# A minibinder at the surface of shikimate kinase

The target, shikimate kinase from Clostridia (possibly one domain of it): MRILLVGVSCVGKSTIGKLLAEKLGYKFFDFDFEVEKRMGEHISSIKNRTLSEHGYREEVKHILRDILSEHKDDIVIAMPPSGLFHNYYAIIKKHPDVLTIALKDKAKNIVERLTFYDDESKPIYNVVNEDNKHLYYEDVKKDIEYFGRTYNKAKMQFNLNGMNANDSADALIQVIKQYIEKHDLMKSTNDD

The starting binder, 64 residues long: PNLKGKIALASLLIDIAESGEKVTEKEFTFQGKYVLDKAGITNLEEVLEEFPEEIQKALKIINQ

Predicted structure:
Amino acid sequence: MRILLVGVSCVGKSTIGKLLAEKLGYKFFDFDFEVEKRMGEHISSIKNRTLSEHGYREEVKHILRDILSEHKDDIVIAMPPSGLFHNYYAIIKKHPDVLTIALKDKAKNIVERLTFYDDESKPIYNVVNEDNKHLYYEDVKKDIEYFGRTYNKAKMQFNLNGMNANDSADALIQVIKQYIEKHDLMKSTNDD
Amino acid sequence: PNLKGKIALASLLIDIAESGEKVTEKEFTFQGKYVLDKAGITNLEEVLEEFPEEIQKALKIINQ
Repeated sequence: MRILLVGVSCVGKSTIGKLLAEKLGYKFFDFDFEVEKRMGEHISSIKNRTLSEHGYREEVKHILRDILSEHKDDIVIAMPPSGLFHNYYAIIKKHPDVLTIALKDKAKNIVERLTFYDDESKPIYNVVNEDNKHLYYEDVKKDIEYFGRTYNKAKMQFNLNGMNANDSADALIQVIKQYIEKHDLMKSTNDD
Repeated sequence: PNLKGKIALASLLIDIAESGEKVTEKEFTFQGKYVLDKAGITNLEEVLEEFPEEIQKALKIINQ
């Protein structure tokens, strides 16, 4: 099975995707890390020369194509929030075996997961407080609305309902198994 | 000051066109304000006025 996760920033795509891959015995790819690794430069540098978000996605979309060409089975890919915008979706459609899953949660739960880091990669605590929490809540709501319009294109929508990453991965495994059974998608020798 | 805003809106318009989906006036007003806010621009109507007349006509249904 090839699985592709989309969702807004801080919904937990990479954390849940890594746990899901571990529990399934699959390889895990974070698309943004693959972009930087394969292109040999930081995303910020790529974005500076492509001028627009659409131009950026056009520049890096071949990396998604390459991952899907190199790995025909047993992968989980965590995509950016724009993971089903046309630049990527046109590629994904050419691989009908890929199970696309939109991870969703309420803005209040996503705000609770926001983390910030200093220059030494140490967590910065108390960035979000009672005085500014409503600003982050409104930003998350805007992200949900802006990106969420594309998430109906995913084959599956999955609501986290505030579950932690491990419980989310366990629940995802169960709904993926049910999906495979209903749709008789490509199977390996065992269904887990 | 509006070059970043024009680039952000042009990027959004390409995304809408490529999606093939119809976007209501309310939806585009939200989406336009979202991309301009990320570019640090607060006045959607001011940026829209800098677009060519043909583009402005296409955008009139979304200028709310």

The site has two main patches. In one, the target's Ser52, His54, Arg57, Phe85 and His86 meet helix 1 of the binder. In the other, a target helix carrying Lys142, Asp143, Glu145, Tyr146 and Arg149 lies against the binder's helix 2. Both patches mix charged groups with aromatic rings.

All structures and binding outcomes here are computer predictions, not measurements. Each trial makes one or more replacements in the baseline, the best design so far, which at first is the starting binder. Residues belong to the binder unless marked as the target's.

## The contact faces of helices 1 and 2

Trial 1. Asp15, in helix 1, forms a salt bridge with the target's Arg57 and rests against its Phe85. Is the Asp15Glu variant predicted to strengthen or weaken binding to the target?

Prediction: It weakens binding, so Asp15 stays. Glu15 keeps the same partners, but nearby Glu18 stops packing against the target's His54. With the charge unchanged, the likely trouble is the extra methylene, which may push helix 1 out of its closest fit.

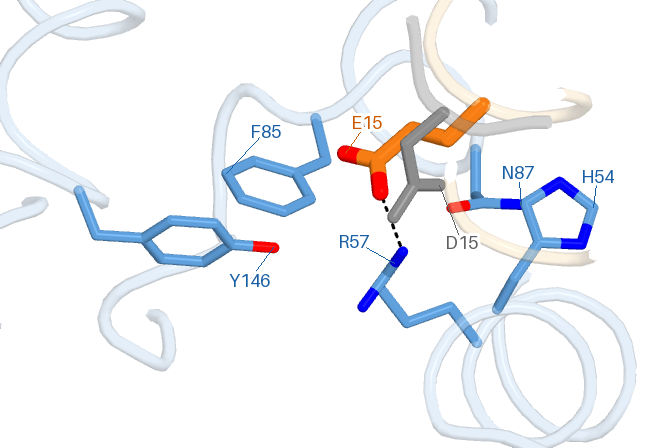
Asp15Glu, with the old side chain in gray, the new one in orange, and the target's His54, Arg57, Phe85, Asn87 and Tyr146 in blue. Only one of the repeated predictions is pictured each time, with dashes for its possible hydrogen bonds; the discussion ignores those that don't recur across predictions.

Trial 2. Gln31, in helix 2, lies against the target's Tyr146. Which word fits the Gln31Met variant's binding: stronger or weaker?

Prediction: Stronger, and Gln31Met enters the baseline. Met31 touches the target's Arg149 as well as its Tyr146. Glu21 gains a salt bridge to that arginine, while Glu27 no longer packs against it but keeps its own bridge. A flexible, nonpolar methionine probably suits the tyrosine ring and the arginine's hydrocarbon stem better than a polar amide does.

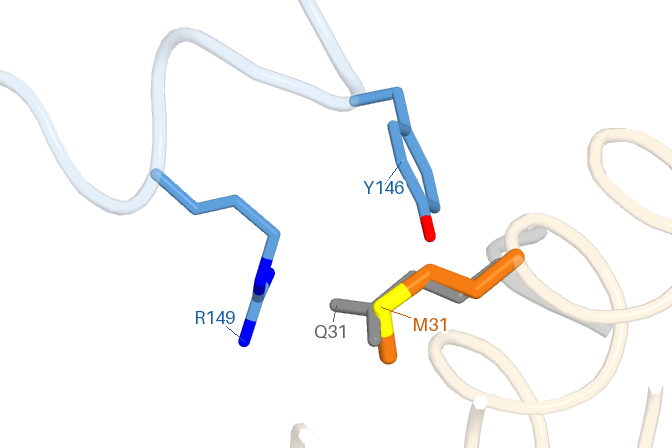
Gln31Met beside the target's Tyr146 and Arg149.

Trial 3. In helix 1, Leu12 touches the target's Tyr146, and Glu18 lies against the target's His54 and His86, hydrogen bonding to the former. In helix 2, Tyr34 sits against the target's Lys142, Asp143 and Tyr146 and hydrogen bonds to the aspartate. How does Leu12Ile+Glu18Trp+Tyr34His alter the way the binder recognizes the target?

Prediction: Recognition worsens sharply, and the baseline is kept. The variant cannot be placed reliably on the target, so its contacts are unknown. A bulky tryptophan at 18, a smaller and more polar ring at 34, or a branch close to the backbone at 12 could each spoil the fit, and this trial cannot separate them.

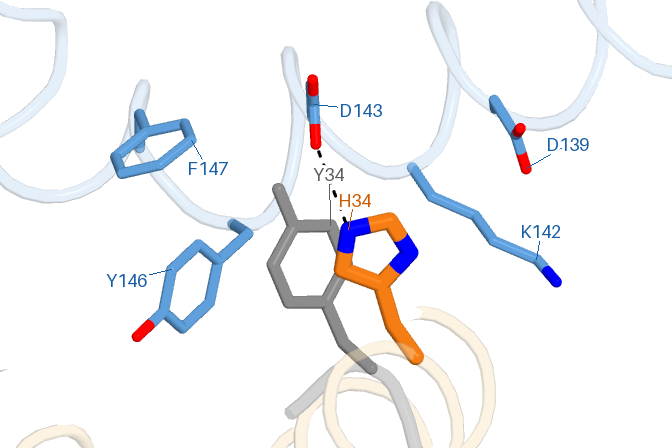
Tyr34His among the target's Asp139, Lys142, Asp143, Tyr146 and Phe147.

Trial 4. Glu18 contacts the target's His54 and His86. Its neighbor Ser19 only grazes the target's Lys153, and Lys38, in helix 2, just reaches the target's Asp143. What does Glu18Asp+Ser19Thr+Lys38Arg mean for target engagement?

Prediction: Probably weaker engagement, so none of these replacements is kept. Arg38 forms a salt bridge with the target's Asp143, and Thr19 makes no lasting contact. Asp18 still hydrogen bonds to the target's His54 but now packs only against its His86. The shorter acid's lost packing may outweigh the new bridge, though no replacement is isolated here.

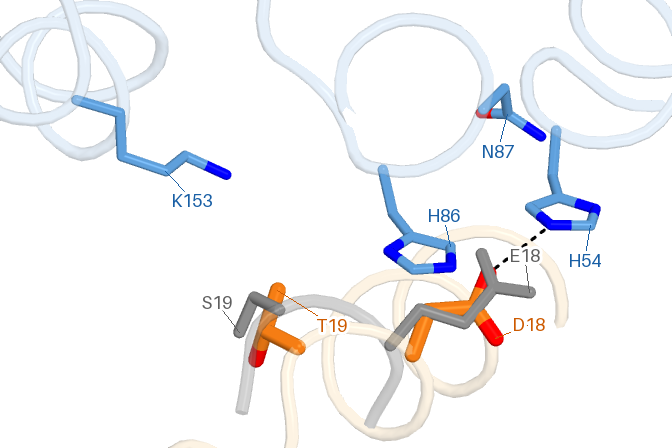
Glu18Asp+Ser19Thr near the target's His54, His86, Asn87 and Lys153.

## Helix 2 and positions away from the interface

Trial 5. Glu27, in helix 2, makes a salt bridge with the target's Arg149. Is Glu27Gly expected to strengthen or weaken binding?

Prediction: It weakens binding greatly, and Glu27 stays. No trustworthy bound arrangement emerges. Glycine removes the charge that pairs with the arginine and also tends to destabilize helices, so the loss may reflect the missing bridge, a looser helix 2, or both.

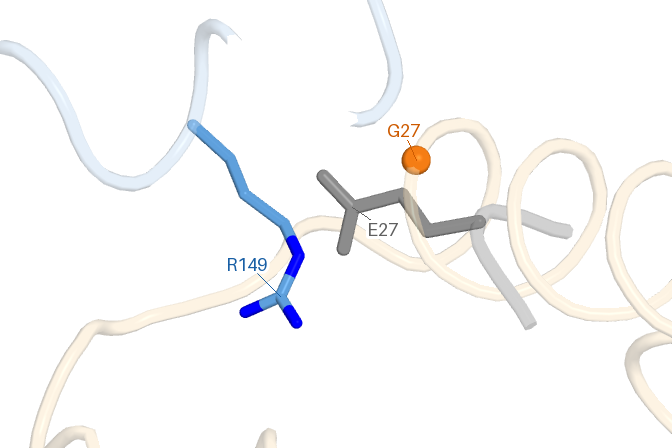
Glu27Gly opposite the target's Arg149.

Trial 6. One turn along helix 2, Phe30 rests on the target's Lys142, Glu145 and Tyr146. Stronger or weaker: which describes the binding of the Phe30Asn variant?

Prediction: Neither; it is about equal, and the baseline keeps Phe30. Asn30 has no consistent contact with the target, so the ring's packing apparently adds little. A side chain can touch a broad surface and still be dispensable.

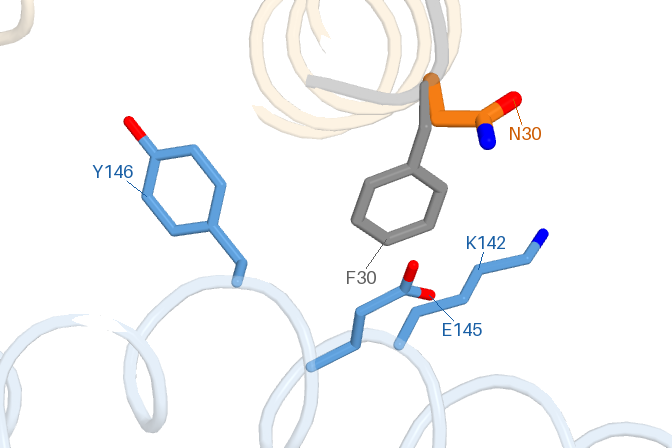
Phe30Asn with the target's Lys142, Glu145 and Tyr146.

Trial 7. Pro52, in helix 3, makes no lasting contact with the target. How does Pro52Arg affect recognition?

Prediction: Recognition improves, and Pro52Arg is carried forward. Arg52 also stays clear of the target, and Ile7 loses its packing against the target's Ser52, so the contacts do not explain the gain. An indirect effect on the shape of helix 3 is one possibility.

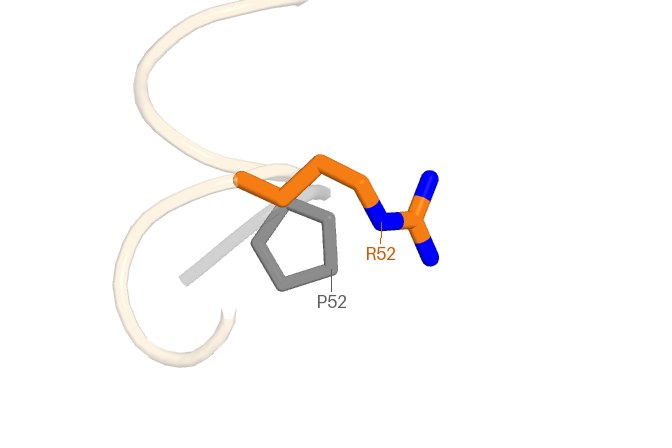
Pro52Arg, with no target residue near enough to be drawn.

Trial 8. Tyr34 lays its ring against the target's Lys142, Asp143 and Tyr146, with a hydrogen bond to the aspartate. What is the consequence of Tyr34Lys for target engagement?

Prediction: Probably much weaker engagement, so Tyr34 remains. The modelled complex is too uncertain to show contacts. Lysine could in principle pair with the target's Asp143, but it lacks a flat packing surface and brings positive charge near the target's Lys142. Loss of the ring is a likely cause.

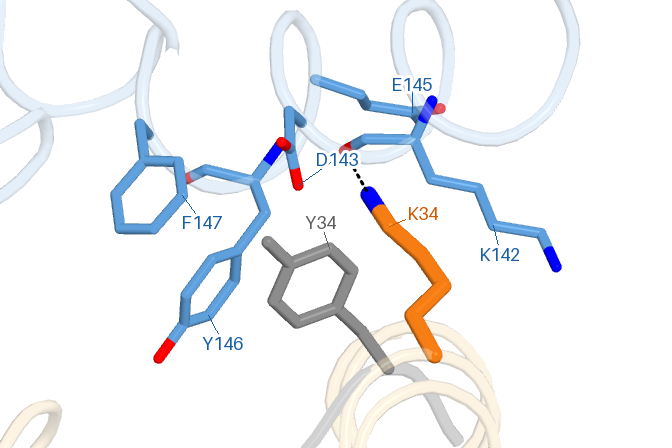
Tyr34Lys among the target's Lys142, Asp143, Glu145, Tyr146 and Phe147.

Trial 9. Leu3 and Ala10, in helix 1, and Ile61, in helix 3, all lack regular contact with the target. Is Leu3Ile+Ala10Ser+Ile61Ala predicted to strengthen or weaken binding?

Prediction: It strengthens binding, and all three replacements join the baseline. None of the new side chains settles on the target, although Ile7 regains its contact with the target's Ser52. The set may adjust how helix 1 is presented, but no single member can take the credit.

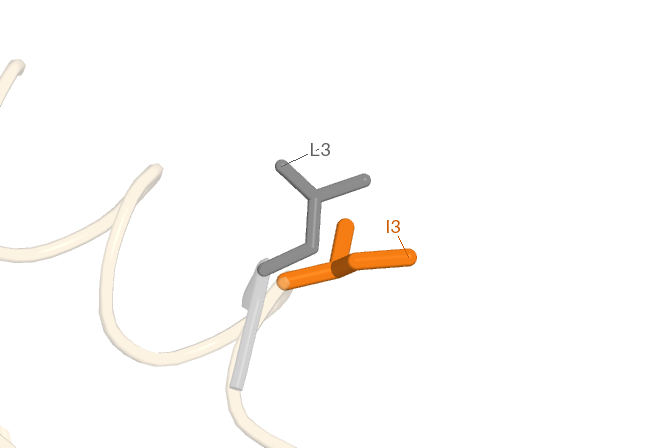
Leu3Ile, with no target residue close enough to show.

## Around the target's His54 and Asp143

Trial 10. Glu18 hydrogen bonds to the target's His54 and lies against both that ring and the target's His86. Is the Glu18Tyr variant's binding stronger or weaker?

Prediction: Weaker, so Glu18 stays. Tyr18 touches the same histidines but loses the hydrogen bond, and a new one from Asp15 to the target's His54 does not make up the difference. Glutamate probably suits this spot by combining a hydrogen-bonding carboxylate with enough length to pack, which also fits the aspartate and tryptophan variants.

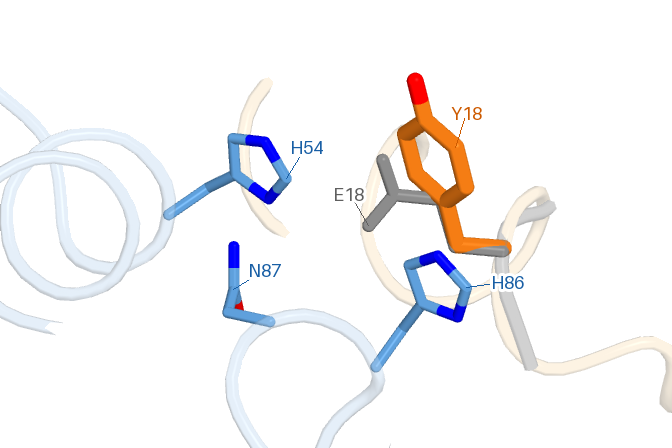
Glu18Tyr beside the target's His54, His86 and Asn87.

Trial 11. Ile14, one turn earlier in helix 1, also leans on the target's His54. How does Ile14Ala change the way the binder recognizes the target?

Prediction: Recognition is essentially unchanged, and the baseline keeps Ile14. Ala14 still reaches the histidine, which suggests that a methyl group supplies the packing needed here.

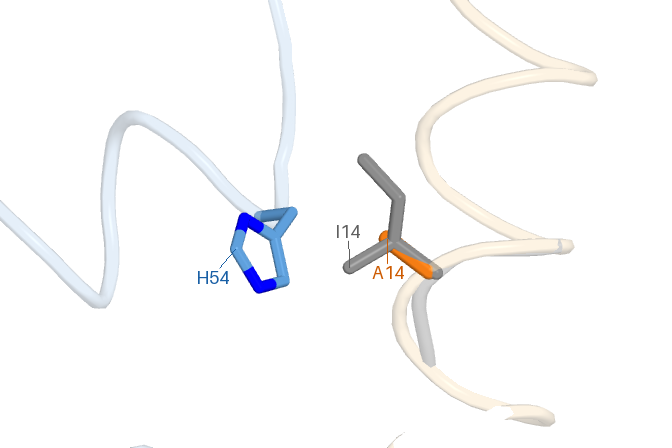
Ile14Ala next to the target's His54.

Trial 12. Besides packing against the target's Lys142, Asp143 and Tyr146, Tyr34 hydrogen bonds to that aspartate. What does removing its hydroxyl, through Tyr34Phe, do to target engagement?

Prediction: Probably no change in engagement, and Tyr34 is retained. Phe34 keeps the packing and extends it to the target's Phe147, while Lys38 gains a salt bridge with the target's Asp143. Set beside Tyr34Lys, this suggests that the ring matters more than the hydroxyl, though the new bridge may be covering for the lost hydrogen bond.

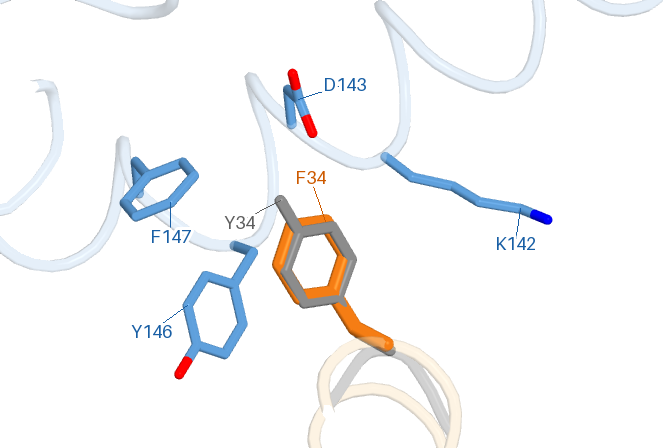
Tyr34Phe among the target's Lys142, Asp143, Tyr146 and Phe147.

## The early turns of helix 1 and the target's Ser52 loop

Trial 13. Lys6, in helix 1, has no regular partner on the target. Should Lys6Leu strengthen or weaken binding?

Prediction: Neither; computed binding stays about the same, and the baseline is unchanged. Leu6 finds no partner either, so trading a charge for a nonpolar group here seems to matter little to the interface.

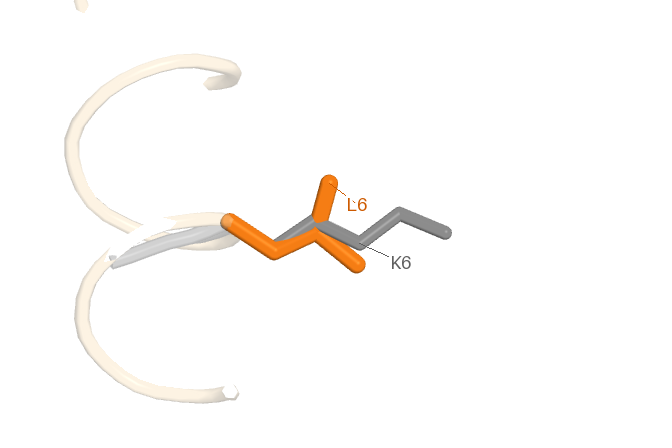
Lys6Leu, with no target residue within drawing range.

Trial 14. Ser11, in helix 1, hydrogen bonds to the backbone of the target's His54. Which word suits the Ser11His variant's binding: stronger or weaker?

Prediction: Weaker, so Ser11 stays. His11 touches the target's Ser52 and His54 and trades the backbone hydrogen bond for one to that serine. Asp15 gains a hydrogen bond to the target's His54, but Ile7, Leu12 and Ile14 lose their packing against the target's Ser52, Tyr146 and His54, respectively. The larger side chain probably props helix 1 away from a surface that serine lets it approach closely.

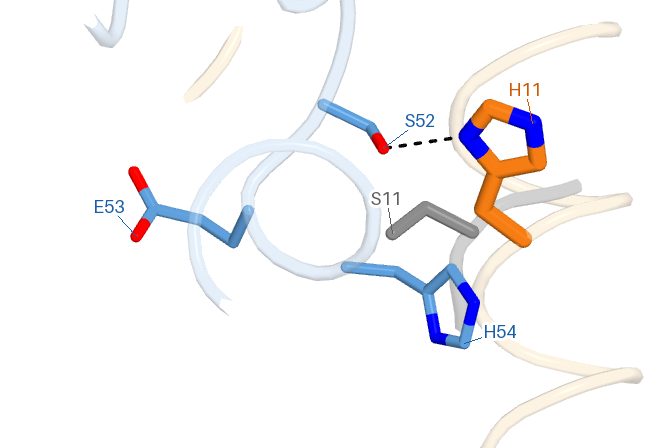
Ser11His near the target's Ser52, Glu53 and His54.

Trial 15. Ile7 rests against the target's Ser52, a loop residue. How does Ile7Val alter recognition of the target?

Prediction: Recognition stays much the same, and Ile7 remains. Valine is one carbon smaller but branches in the same way and still touches the serine, so the missing carbon appears to contribute little.

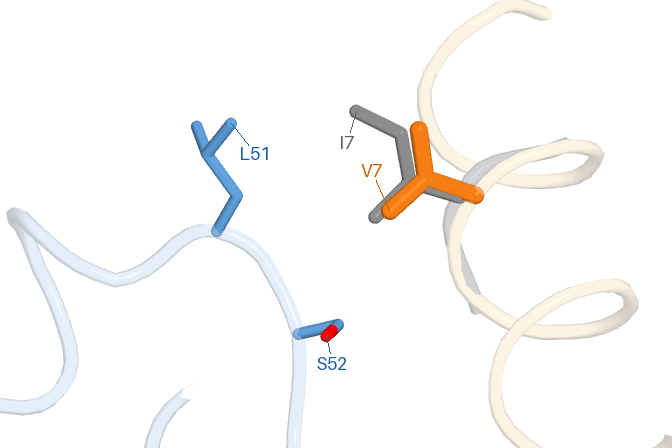
Ile7Val beside the target's Leu51 and Ser52.

## The target's Tyr146 and the charged residues of the site

Trial 16. Asp15 pairs with the target's Arg57 and touches its Phe85. Tyr34 packs against the target's Lys142, Asp143 and Tyr146 and hydrogen bonds to the aspartate, which Lys38 only brushes. What follows for target engagement from Asp15Asn+Tyr34Phe+Lys38Gln?

Prediction: Probably far weaker engagement, with no dependable model of the complex, so the baseline stands. Tyr34Phe is tolerated alone, which points to the other replacements or to the combination. Asn15 has no charge to offer the target's Arg57, and Gln38 cannot make the salt bridge that accompanies Phe34 in trial 12. Either loss could contribute.

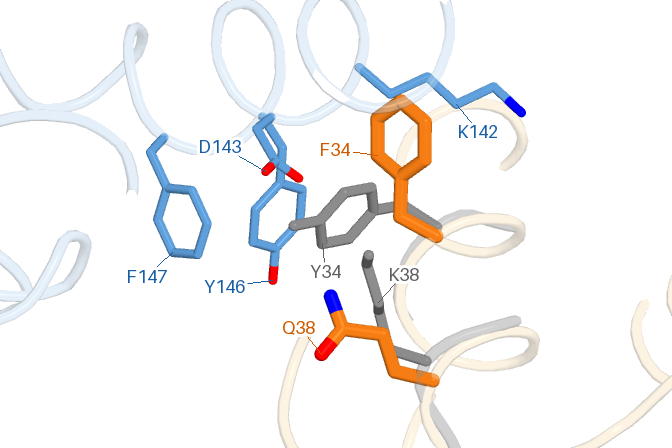
Tyr34Phe+Lys38Gln, with the variant laid onto the baseline's pose, near the target's Lys142, Asp143, Tyr146 and Phe147.

Trial 17. Glu21, in a loop, forms a salt bridge with the target's Arg149. In helix 2, Val35 touches the target's Tyr146 and Lys38 skims its Asp143. Is Glu21Gln+Val35Trp+Lys38Tyr predicted to strengthen or weaken binding?

Prediction: It weakens binding greatly, and the replacements are dropped. The variant finds no convincing position on the target. Large rings at 35 and 38 may crowd the surface around the target's Tyr146, and Gln21 gives up a charge pair, but their separate effects are unknown.

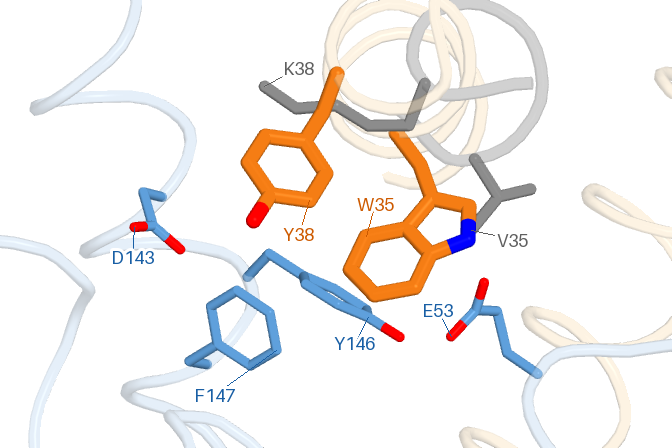
Val35Trp+Lys38Tyr near the target's Glu53, Asp143, Tyr146 and Phe147.

## The whole interface

The best design overall: PNIKGKIALSSLLIDIAESGEKVTEKEFTFMGKYVLDKAGITNLEEVLEEFREEIQKALKAINQ

It carries Leu3Ile+Ala10Ser+Gln31Met+Pro52Arg+Ile61Ala and is predicted to bind far better than the starting binder, with a confidently modelled interface. Of the new residues, only Met31 consistently touches the target, so positions outside the interface also deserve attention.

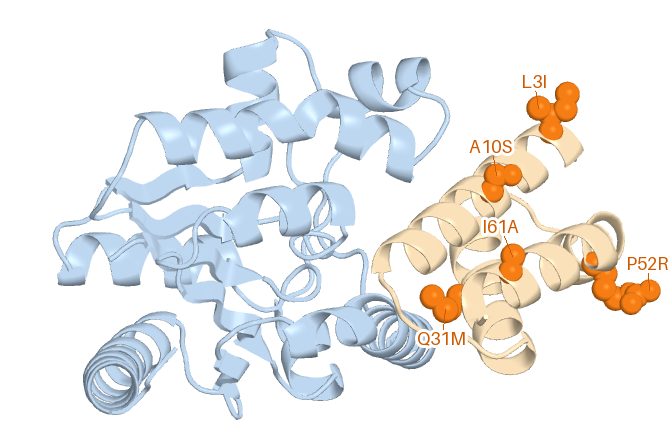
The final complex, with the target in pale blue, the binder in pale orange, and side chains that differ from the start as orange spheres.

What does this target want from a binder? Along helix 1, the predictions favor polar side chains of closely matched size: a small serine at 11 for the backbone of the target's His54, a short aspartate at 15 for its Arg57, and a longer glutamate at 18 for its His54 and His86.

Around the target's Tyr146, they favor nonpolar packing, with methionine at 31 and tyrosine or phenylalanine at 34. Leu12 and Val35 share that surface, though neither is tested alone. The target's Arg149 is met by acids at 27 and 21, with clearer evidence for 27. Positions 6, 7, 14 and 30 each tolerate the replacement tried.

The predictions argue against more bulk at 11, a longer acid at 15, an aromatic ring at 18, glycine at 27 and lysine at 34. They also disfavor the combinations that neutralize positions 15 and 38 alongside Phe34, or that neutralize 21 while placing large rings at 35 and 38.